# Mutations in a nanobody directed at a GIY-YIG nuclease family protein

The target was a GIY-YIG nuclease family protein from Spongiibacteraceae.

Target sequence: MTTDTRPWWVYVLLCRDGRTYTGMALNVEARYEAHLSGRGSLFTRINKPVCIVGARQFNTRTEAHREELALKKAGRYWVRRWCRTNPYTQLSSS

Starting nanobody, numbered sequentially along its chain: QVQLVESGGGLVQPGGRLRLSCAASGFTFSNAGMQWYRQSPGTERELVAAIGGNGRYTDYGDSVKGRFTISRDNAKTTVYLEMNSLKPEDTATYYCSALNLFGKYWGRGTQVTVSS

Predicted structure:
């Protein structure tokens, strides 16, 4: 069994200097917390993320991974457009 | 059109307290990091406090840690700065700022004066 049908997400973070970070995860908010604690990546450890600005769920891990790779290769303009078409709506959890 | 409107500034004695508010409109509030900056005449603007979109990330300038608290209410699209144990060196114009995908935006500022 090689097809992963769990609800994989591709997500985009806005960081303190205005640059973005793209990743994938089963739980976007849990992954964001990992980035905040320095357990996510070197990029976000140096340049702390301030919010999740885009997210999109995929049917398979393979589809999510393909999209993640495309976004990582994309320029700033395409990433911003992607986030506008795939906005992250954050529910208040206070 | 992005708008950031600060309020709550004023004159207070040393050791006093103030609460600043910043009402935001014209953008998706939860998709923006919010900050407070301050500036005294002849100095550069300096970061006072920052808060992430969901309120879990916060950061403070060294000179205000333990005295100031940033918070946000996403339902009211408002960010706050609680200022306690105020000192004369806290005297400045305080600016609300937002950082989103499209840029960084500023309010007009509110004056805080700490003097006996």

All structures and binding effects described here were computed rather than measured.

## Trial 1: G53E and L99K

The binder's Gly53, in CDR2, shared a backbone hydrogen bond with target Val50, while Leu99, in CDR3, lay against target Arg16. When G53E and L99K were introduced, the predicted verdict for binding was severe impairment. No reliable complex emerged. A glutamate may have crowded the backbone pairing, or a lysine may have been repelled by Arg16, but the effects could not be separated.

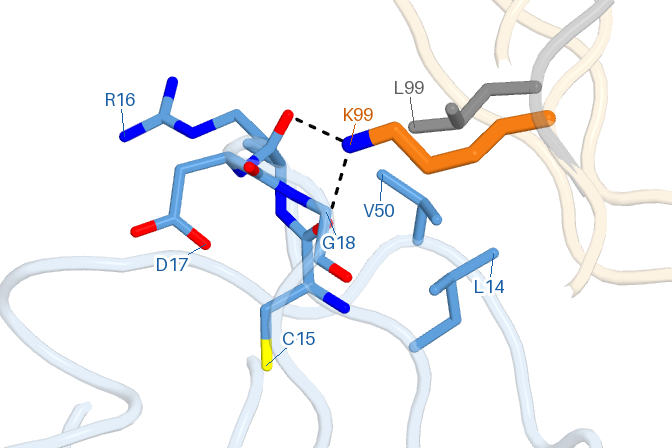
L99K near target Arg16, Asp17 and Gly18, with the old side chain in gray, the new in orange and target residues in blue. Each close-up shows one of several predicted models, with close polar atoms joined by dashes; a bond that most other predictions lack is treated as absent in the text.

## Trial 2: L101T

Leu101, in the binder's CDR3, rested against target Val53, Arg80 and Cys83, and its backbone hydrogen-bonded to Arg80. With L101T, the binder was predicted to bind far worse. Threonine preserved the hydrogen bond and the Val53 contact but lost the packing with Arg80 and Cys83, suggesting that this patch needed a larger, nonpolar side chain.

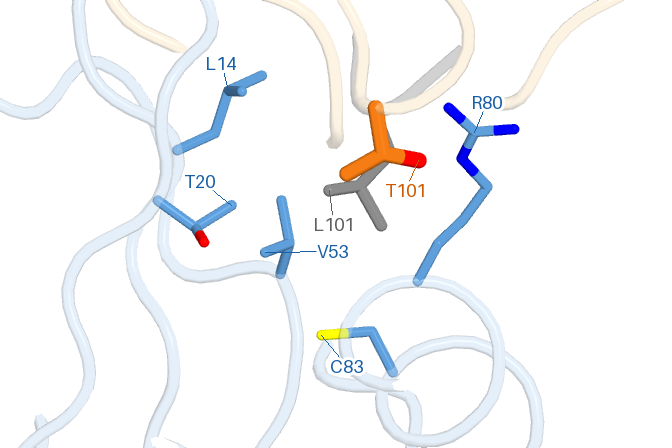
L101T beside target Val53, Arg80 and Cys83.

## Trial 3: N31M

The binder's Asn31, in CDR1, only grazed target Leu14, Cys51, Ile52, Val53 and Tyr88. N31M, placed in the starting design, shifted predicted binding favorably and was carried forward. Methionine settled against target Val53, Pro87 and Tyr88, a largely hydrophobic surface that probably suited its flexible, nonpolar chain better than a short amide.

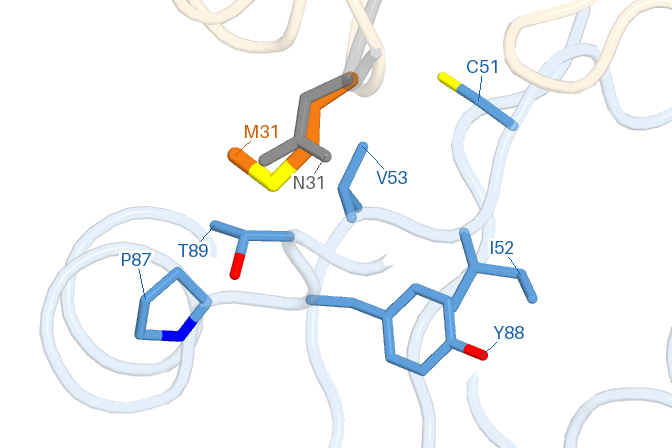
N31M with target Val53, Pro87 and Tyr88.

## Trial 4: L101D

In the best design so far, binder Leu101 contacted target Arg80 and Cys83 and retained its backbone hydrogen bond. L101D yielded a much looser binder in the prediction, and the variant could not be placed on the target with confidence. Although aspartate can pair with arginine, nonpolar contact appeared to matter more here than complementary charge.

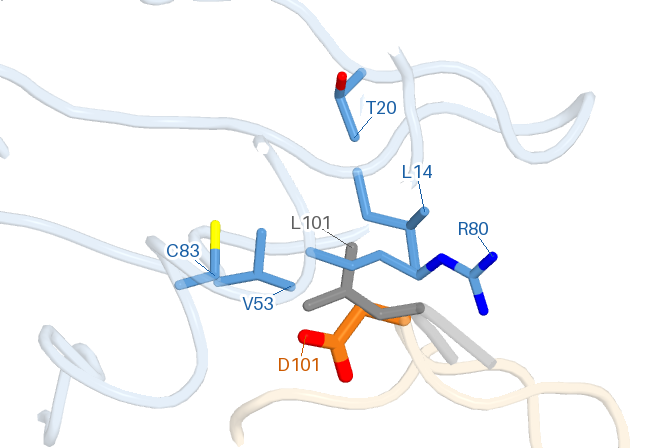
L101D with target Val53, Arg80 and Cys83.

## Trial 5: S30R

Ser30, in the binder's CDR1, made only marginal contact with target Cys51 and Leu91. Upon S30R, the complex was predicted to form more readily, and the mutation joined N31M in the best design so far. Arginine hydrogen-bonded to the backbone of target Tyr88, while binder Met31 lost its packing against that residue. The reach of the longer side chain plausibly accounted for the gain.

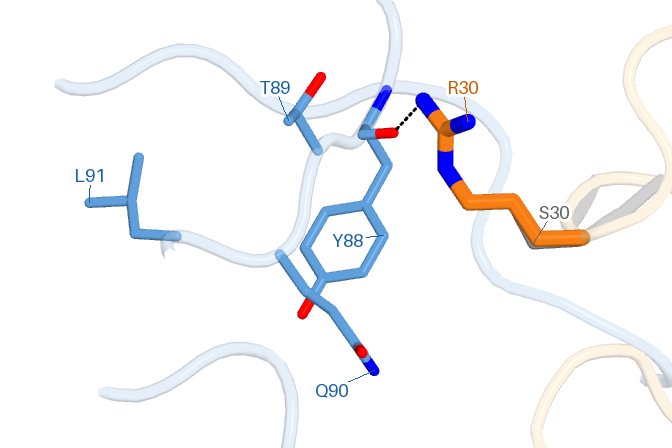
S30R alongside the target loop from Tyr88 to Leu91.

## Trial 6: Y57F

The binder's Tyr57, in CDR2, lay against target Leu36, Lys48 and Val50. As a result of Y57F, a great deal of predicted affinity was lost. Phenylalanine still met Leu36 but exchanged Lys48 and Val50 for target Arg16. The hydroxyl may have helped orient the ring: it had hydrogen-bonded to Arg16 in the starting model, although that bond was not seen immediately before this trial.

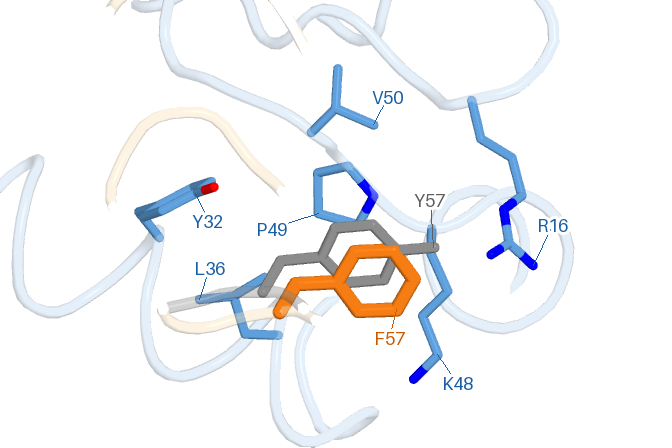
Y57F among target Arg16, Leu36, Lys48 and Val50.

## Trial 7: L99I

Binder Leu99 sat against target Arg16 and Gly18. When L99I was introduced, the computed verdict for binding was impairment. Isoleucine merely brushed these residues and nearby target Leu14 and Asp17. Because the two side chains are isomers, the cause was probably shape, with branching nearer the backbone fitting this loop less closely.

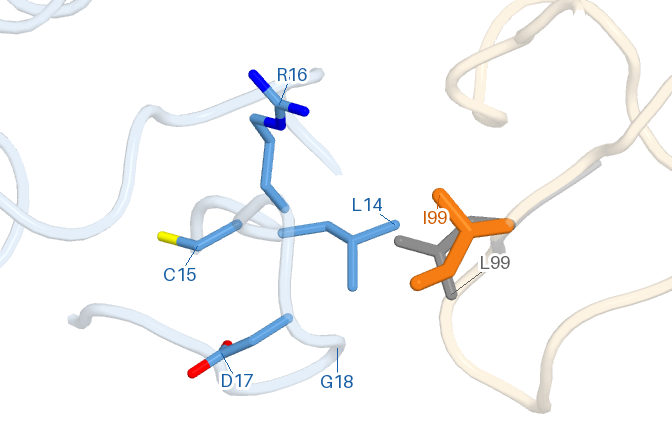
L99I beside target Leu14, Arg16, Asp17 and Gly18.

## Trial 8: L99Y and F102S

Within the binder's CDR3, Leu99 contacted target Arg16 and Gly18, and Phe102 lay against target Arg80 and Arg84. With L99Y and F102S, the binder was expected to bind far worse. No dependable arrangement of the complex was found. Tyrosine may have been too bulky, and serine could not offer the arginines a flat aromatic face; either mutation might have been responsible.

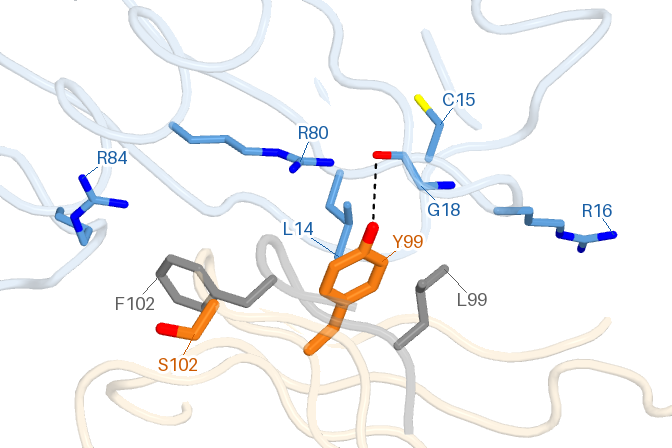
L99Y and F102S with target Arg16, Gly18, Arg80 and Arg84.

## Trial 9: G52S

Gly52, in the binder's CDR2, had only slight contact with target Val50. G52S, placed in the best design so far, shifted predicted binding very unfavorably. Serine only skimmed target Tyr32 and Val50, but its surroundings changed. Binder Tyr57 left target Lys48 and Val50 and met target Glu33, and binder Asp59 gained packing with target Arg16. Even a small side chain here apparently disturbed the seating of the loop.

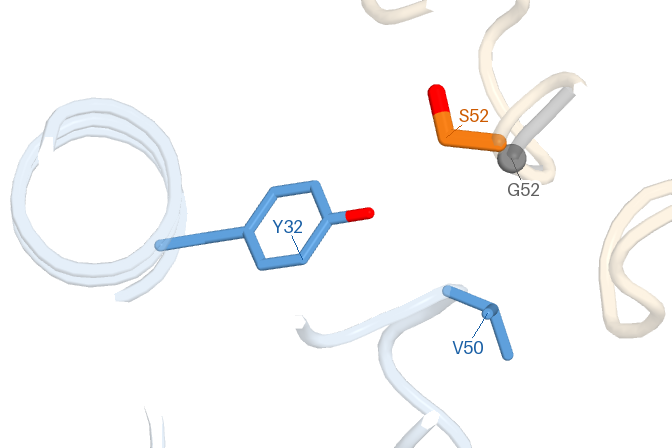
G52S near target Tyr32 and Val50.

## Trial 10: M31G

Binder Met31 rested on target Val53. M31G yielded a looser binder in the computation. Glycine had only glancing contact with target Leu14, Cys51 and Val53, and the hydrogen bond from binder Arg30 to target Tyr88 disappeared. The methionine side chain therefore seemed both to cover hydrophobic surface and to steady its neighbor.

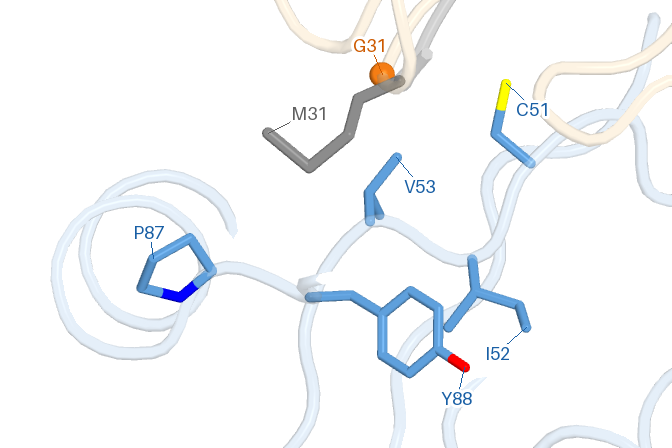
M31G with target Cys51, Val53 and Tyr88.

## Trial 11: L99G

L99G removed the binder side chain that met target Arg16 and Gly18. Upon this mutation, the complex was predicted to form far less readily. No trustworthy placement remained from which to read contacts. Lost packing and a more flexible CDR3 were both plausible causes, consistent with the milder penalty for isoleucine.

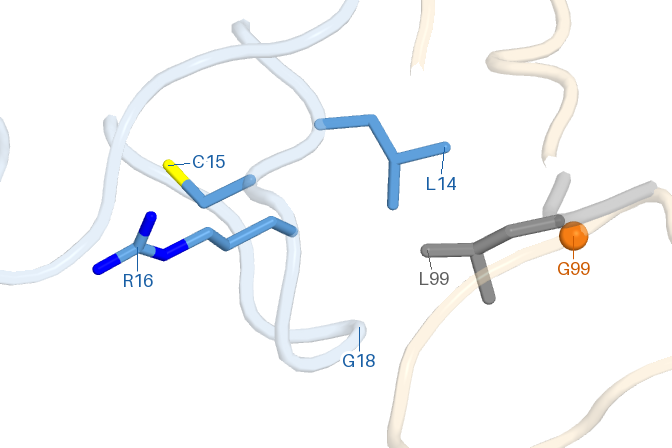
L99G, superimposed on the earlier design's pose, near target Leu14, Arg16 and Gly18.

## Trial 12: R30L and L101I

Binder Arg30 hydrogen-bonded to the backbone of target Tyr88, and binder Leu101 engaged target Arg80 and Cys83. As a result of R30L and L101I, predicted affinity was neither appreciably gained nor lost, and the pair was not retained. Leu30 lacked the hydrogen bond, but binder Met31 regained Tyr88, perhaps in compensation. Ile101 kept the packing and backbone bond with Arg80, though not the Cys83 contact. Its apparent tolerance suggested that threonine had suffered from its polarity or smaller size rather than its branching.

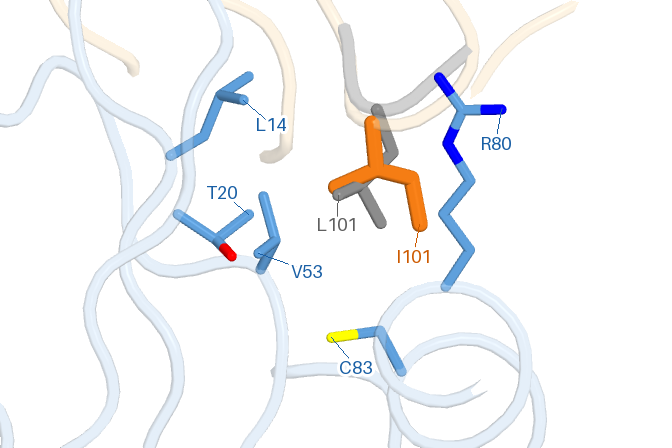
L101I beside target Val53, Arg80 and Cys83.

## Trial 13: R30D and R56P

The binder's Arg30 bonded to the backbone of target Tyr88, while Arg56, in CDR2, lay against target Glu33 in a salt bridge. When R30D and R56P were introduced, the predicted verdict for binding was impairment. Both polar interactions vanished, and Asp30 scarcely reached target Cys51. Pro56 contacted target Glu33 and Leu36, and binder Asn54 gained packing with target Cys51 and Tyr88 and a hydrogen bond to the backbone of target Ile52. These additions seemingly did not offset the losses, though neither mutation could be blamed individually.

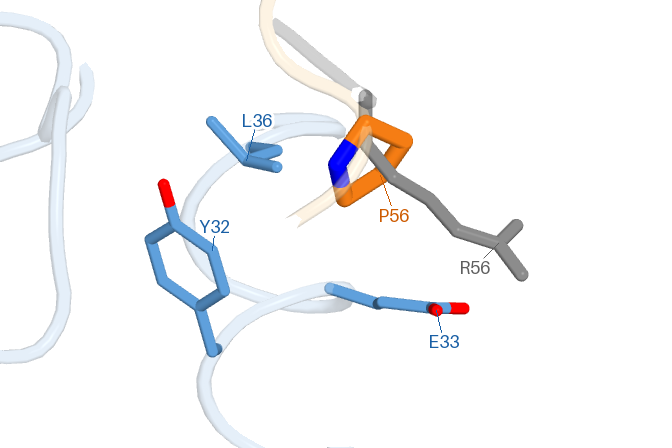
R56P with target Tyr32, Glu33 and Leu36.

## Trial 14: R30E and L101K

R30E reversed the charge of the binder residue bonded to target Tyr88, and L101K replaced the leucine against target Arg80 and Cys83. With both made, the binder was predicted to bind far worse. Its position on the target was uncertain. A lysine facing Arg80 was a plausible cause, in line with the other polar replacements of Leu101, but the glutamate may also have contributed.

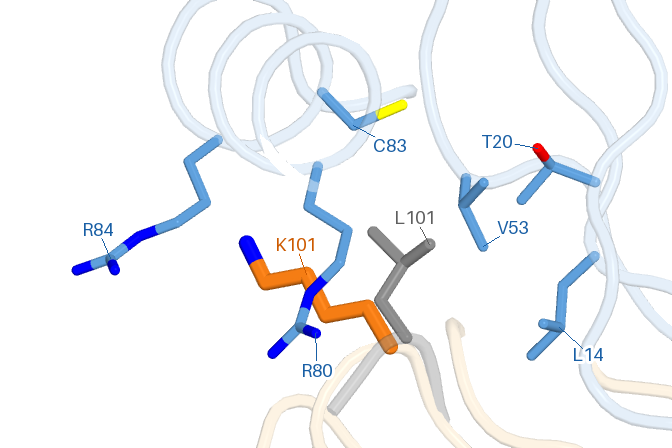
L101K, superimposed on the earlier design's pose, near target Arg80, Cys83 and Arg84.

## Trial 15: M31F and G33Y

In the binder's CDR1, Met31 contacted target Val53, and Gly33 lay just within reach of target Val50 and Cys51. M31F and G33Y, placed in the best design so far, shifted predicted binding favorably, and both were kept. Phe31 spread across target Ile52, Val53, Pro87 and Tyr88, and Tyr33 covered target Arg16 and Val50. Arg16 in turn lost its salt bridge with binder Asp59 and its packing with binder Leu99. The added aromatic surface presumably outweighed these losses, although each ring's share was unresolved.

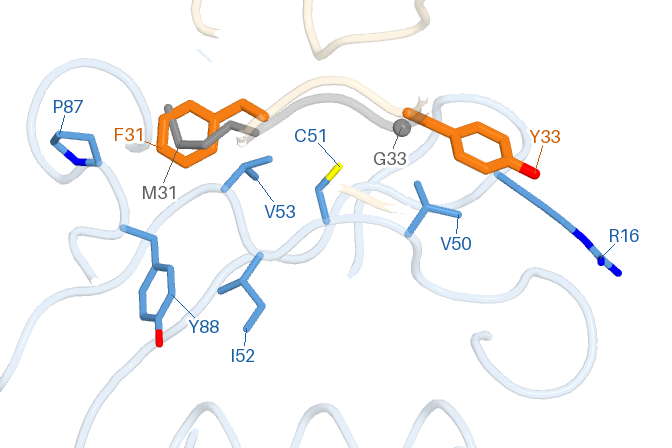
M31F and G33Y among target Arg16, Val50, Ile52, Val53, Pro87 and Tyr88.

## Trial 16: Y33H and R56A

Binder Tyr33 lay against target Arg16 and Val50, and binder Arg56 formed the salt bridge with target Glu33. Y33H and R56A yielded a binder predicted to be roughly equivalent to the best design so far, and were not adopted. Histidine kept only the Val50 contact, and alanine hardly reached target Glu33 or Leu36. The contacts did not explain why these losses cost so little.

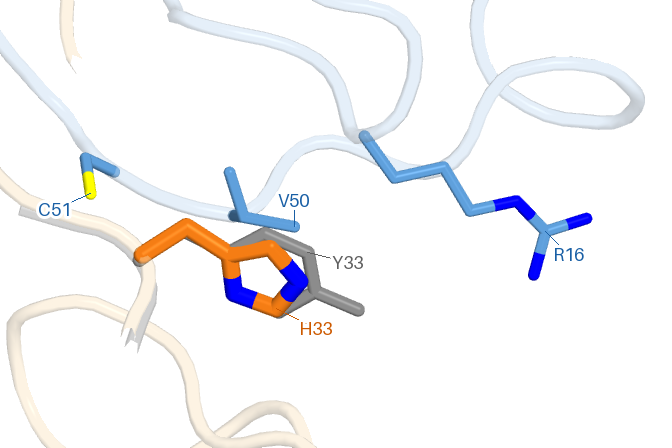
Y33H near target Arg16, Val50 and Cys51.

## The design carrying S30R, N31F and G33Y

The best design overall came from trial 15. It was predicted to bind far better than the starting nanobody, and its interface was modelled with confidence.

Final sequence: QVQLVESGGGLVQPGGRLRLSCAASGFTFRFAYMQWYRQSPGTERELVAAIGGNGRYTDYGDSVKGRFTISRDNAKTTVYLEMNSLKPEDTATYYCSALNLFGKYWGRGTQVTVSS

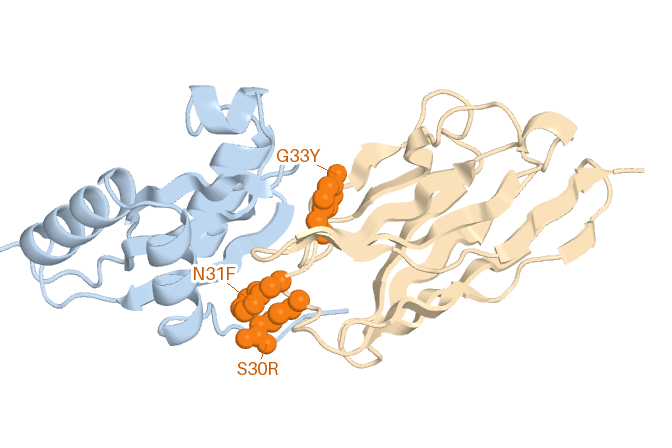
The whole final complex, with the target in pale blue, the binder in pale orange and the side chains that differ from the start as orange spheres.

## What the predictions favored

In the binder's CDR3, the predictions favored leucine at position 99, beside target Gly18, and a nonpolar residue at 101, against target Val53, Arg80 and Cys83. Isoleucine appeared acceptable at 101 but not at 99. Binder Phe102 covered target Arg80 and Arg84, although it was never tested alone.

In CDR2, they favored glycine at 52 and tyrosine at 57, which in the final model hydrogen-bonded to target Arg16 and lay against target Leu36, Lys48 and Val50. Binder Gly53, changed only in a pair, maintained the backbone bond with Val50.

The predicted gains all arose in CDR1: a large hydrophobic residue at 31 for the target surface around Val53, Pro87 and Tyr88, an accompanying ring at 33 over target Val50, and arginine at 30. Paired mutations suggested that the binder's Arg30 and Arg56 were each replaceable in some contexts. The clearest changes to avoid were polar or charged residues at 101, replacement of Leu99, even a small side chain at 52, and removal of the Tyr57 hydroxyl.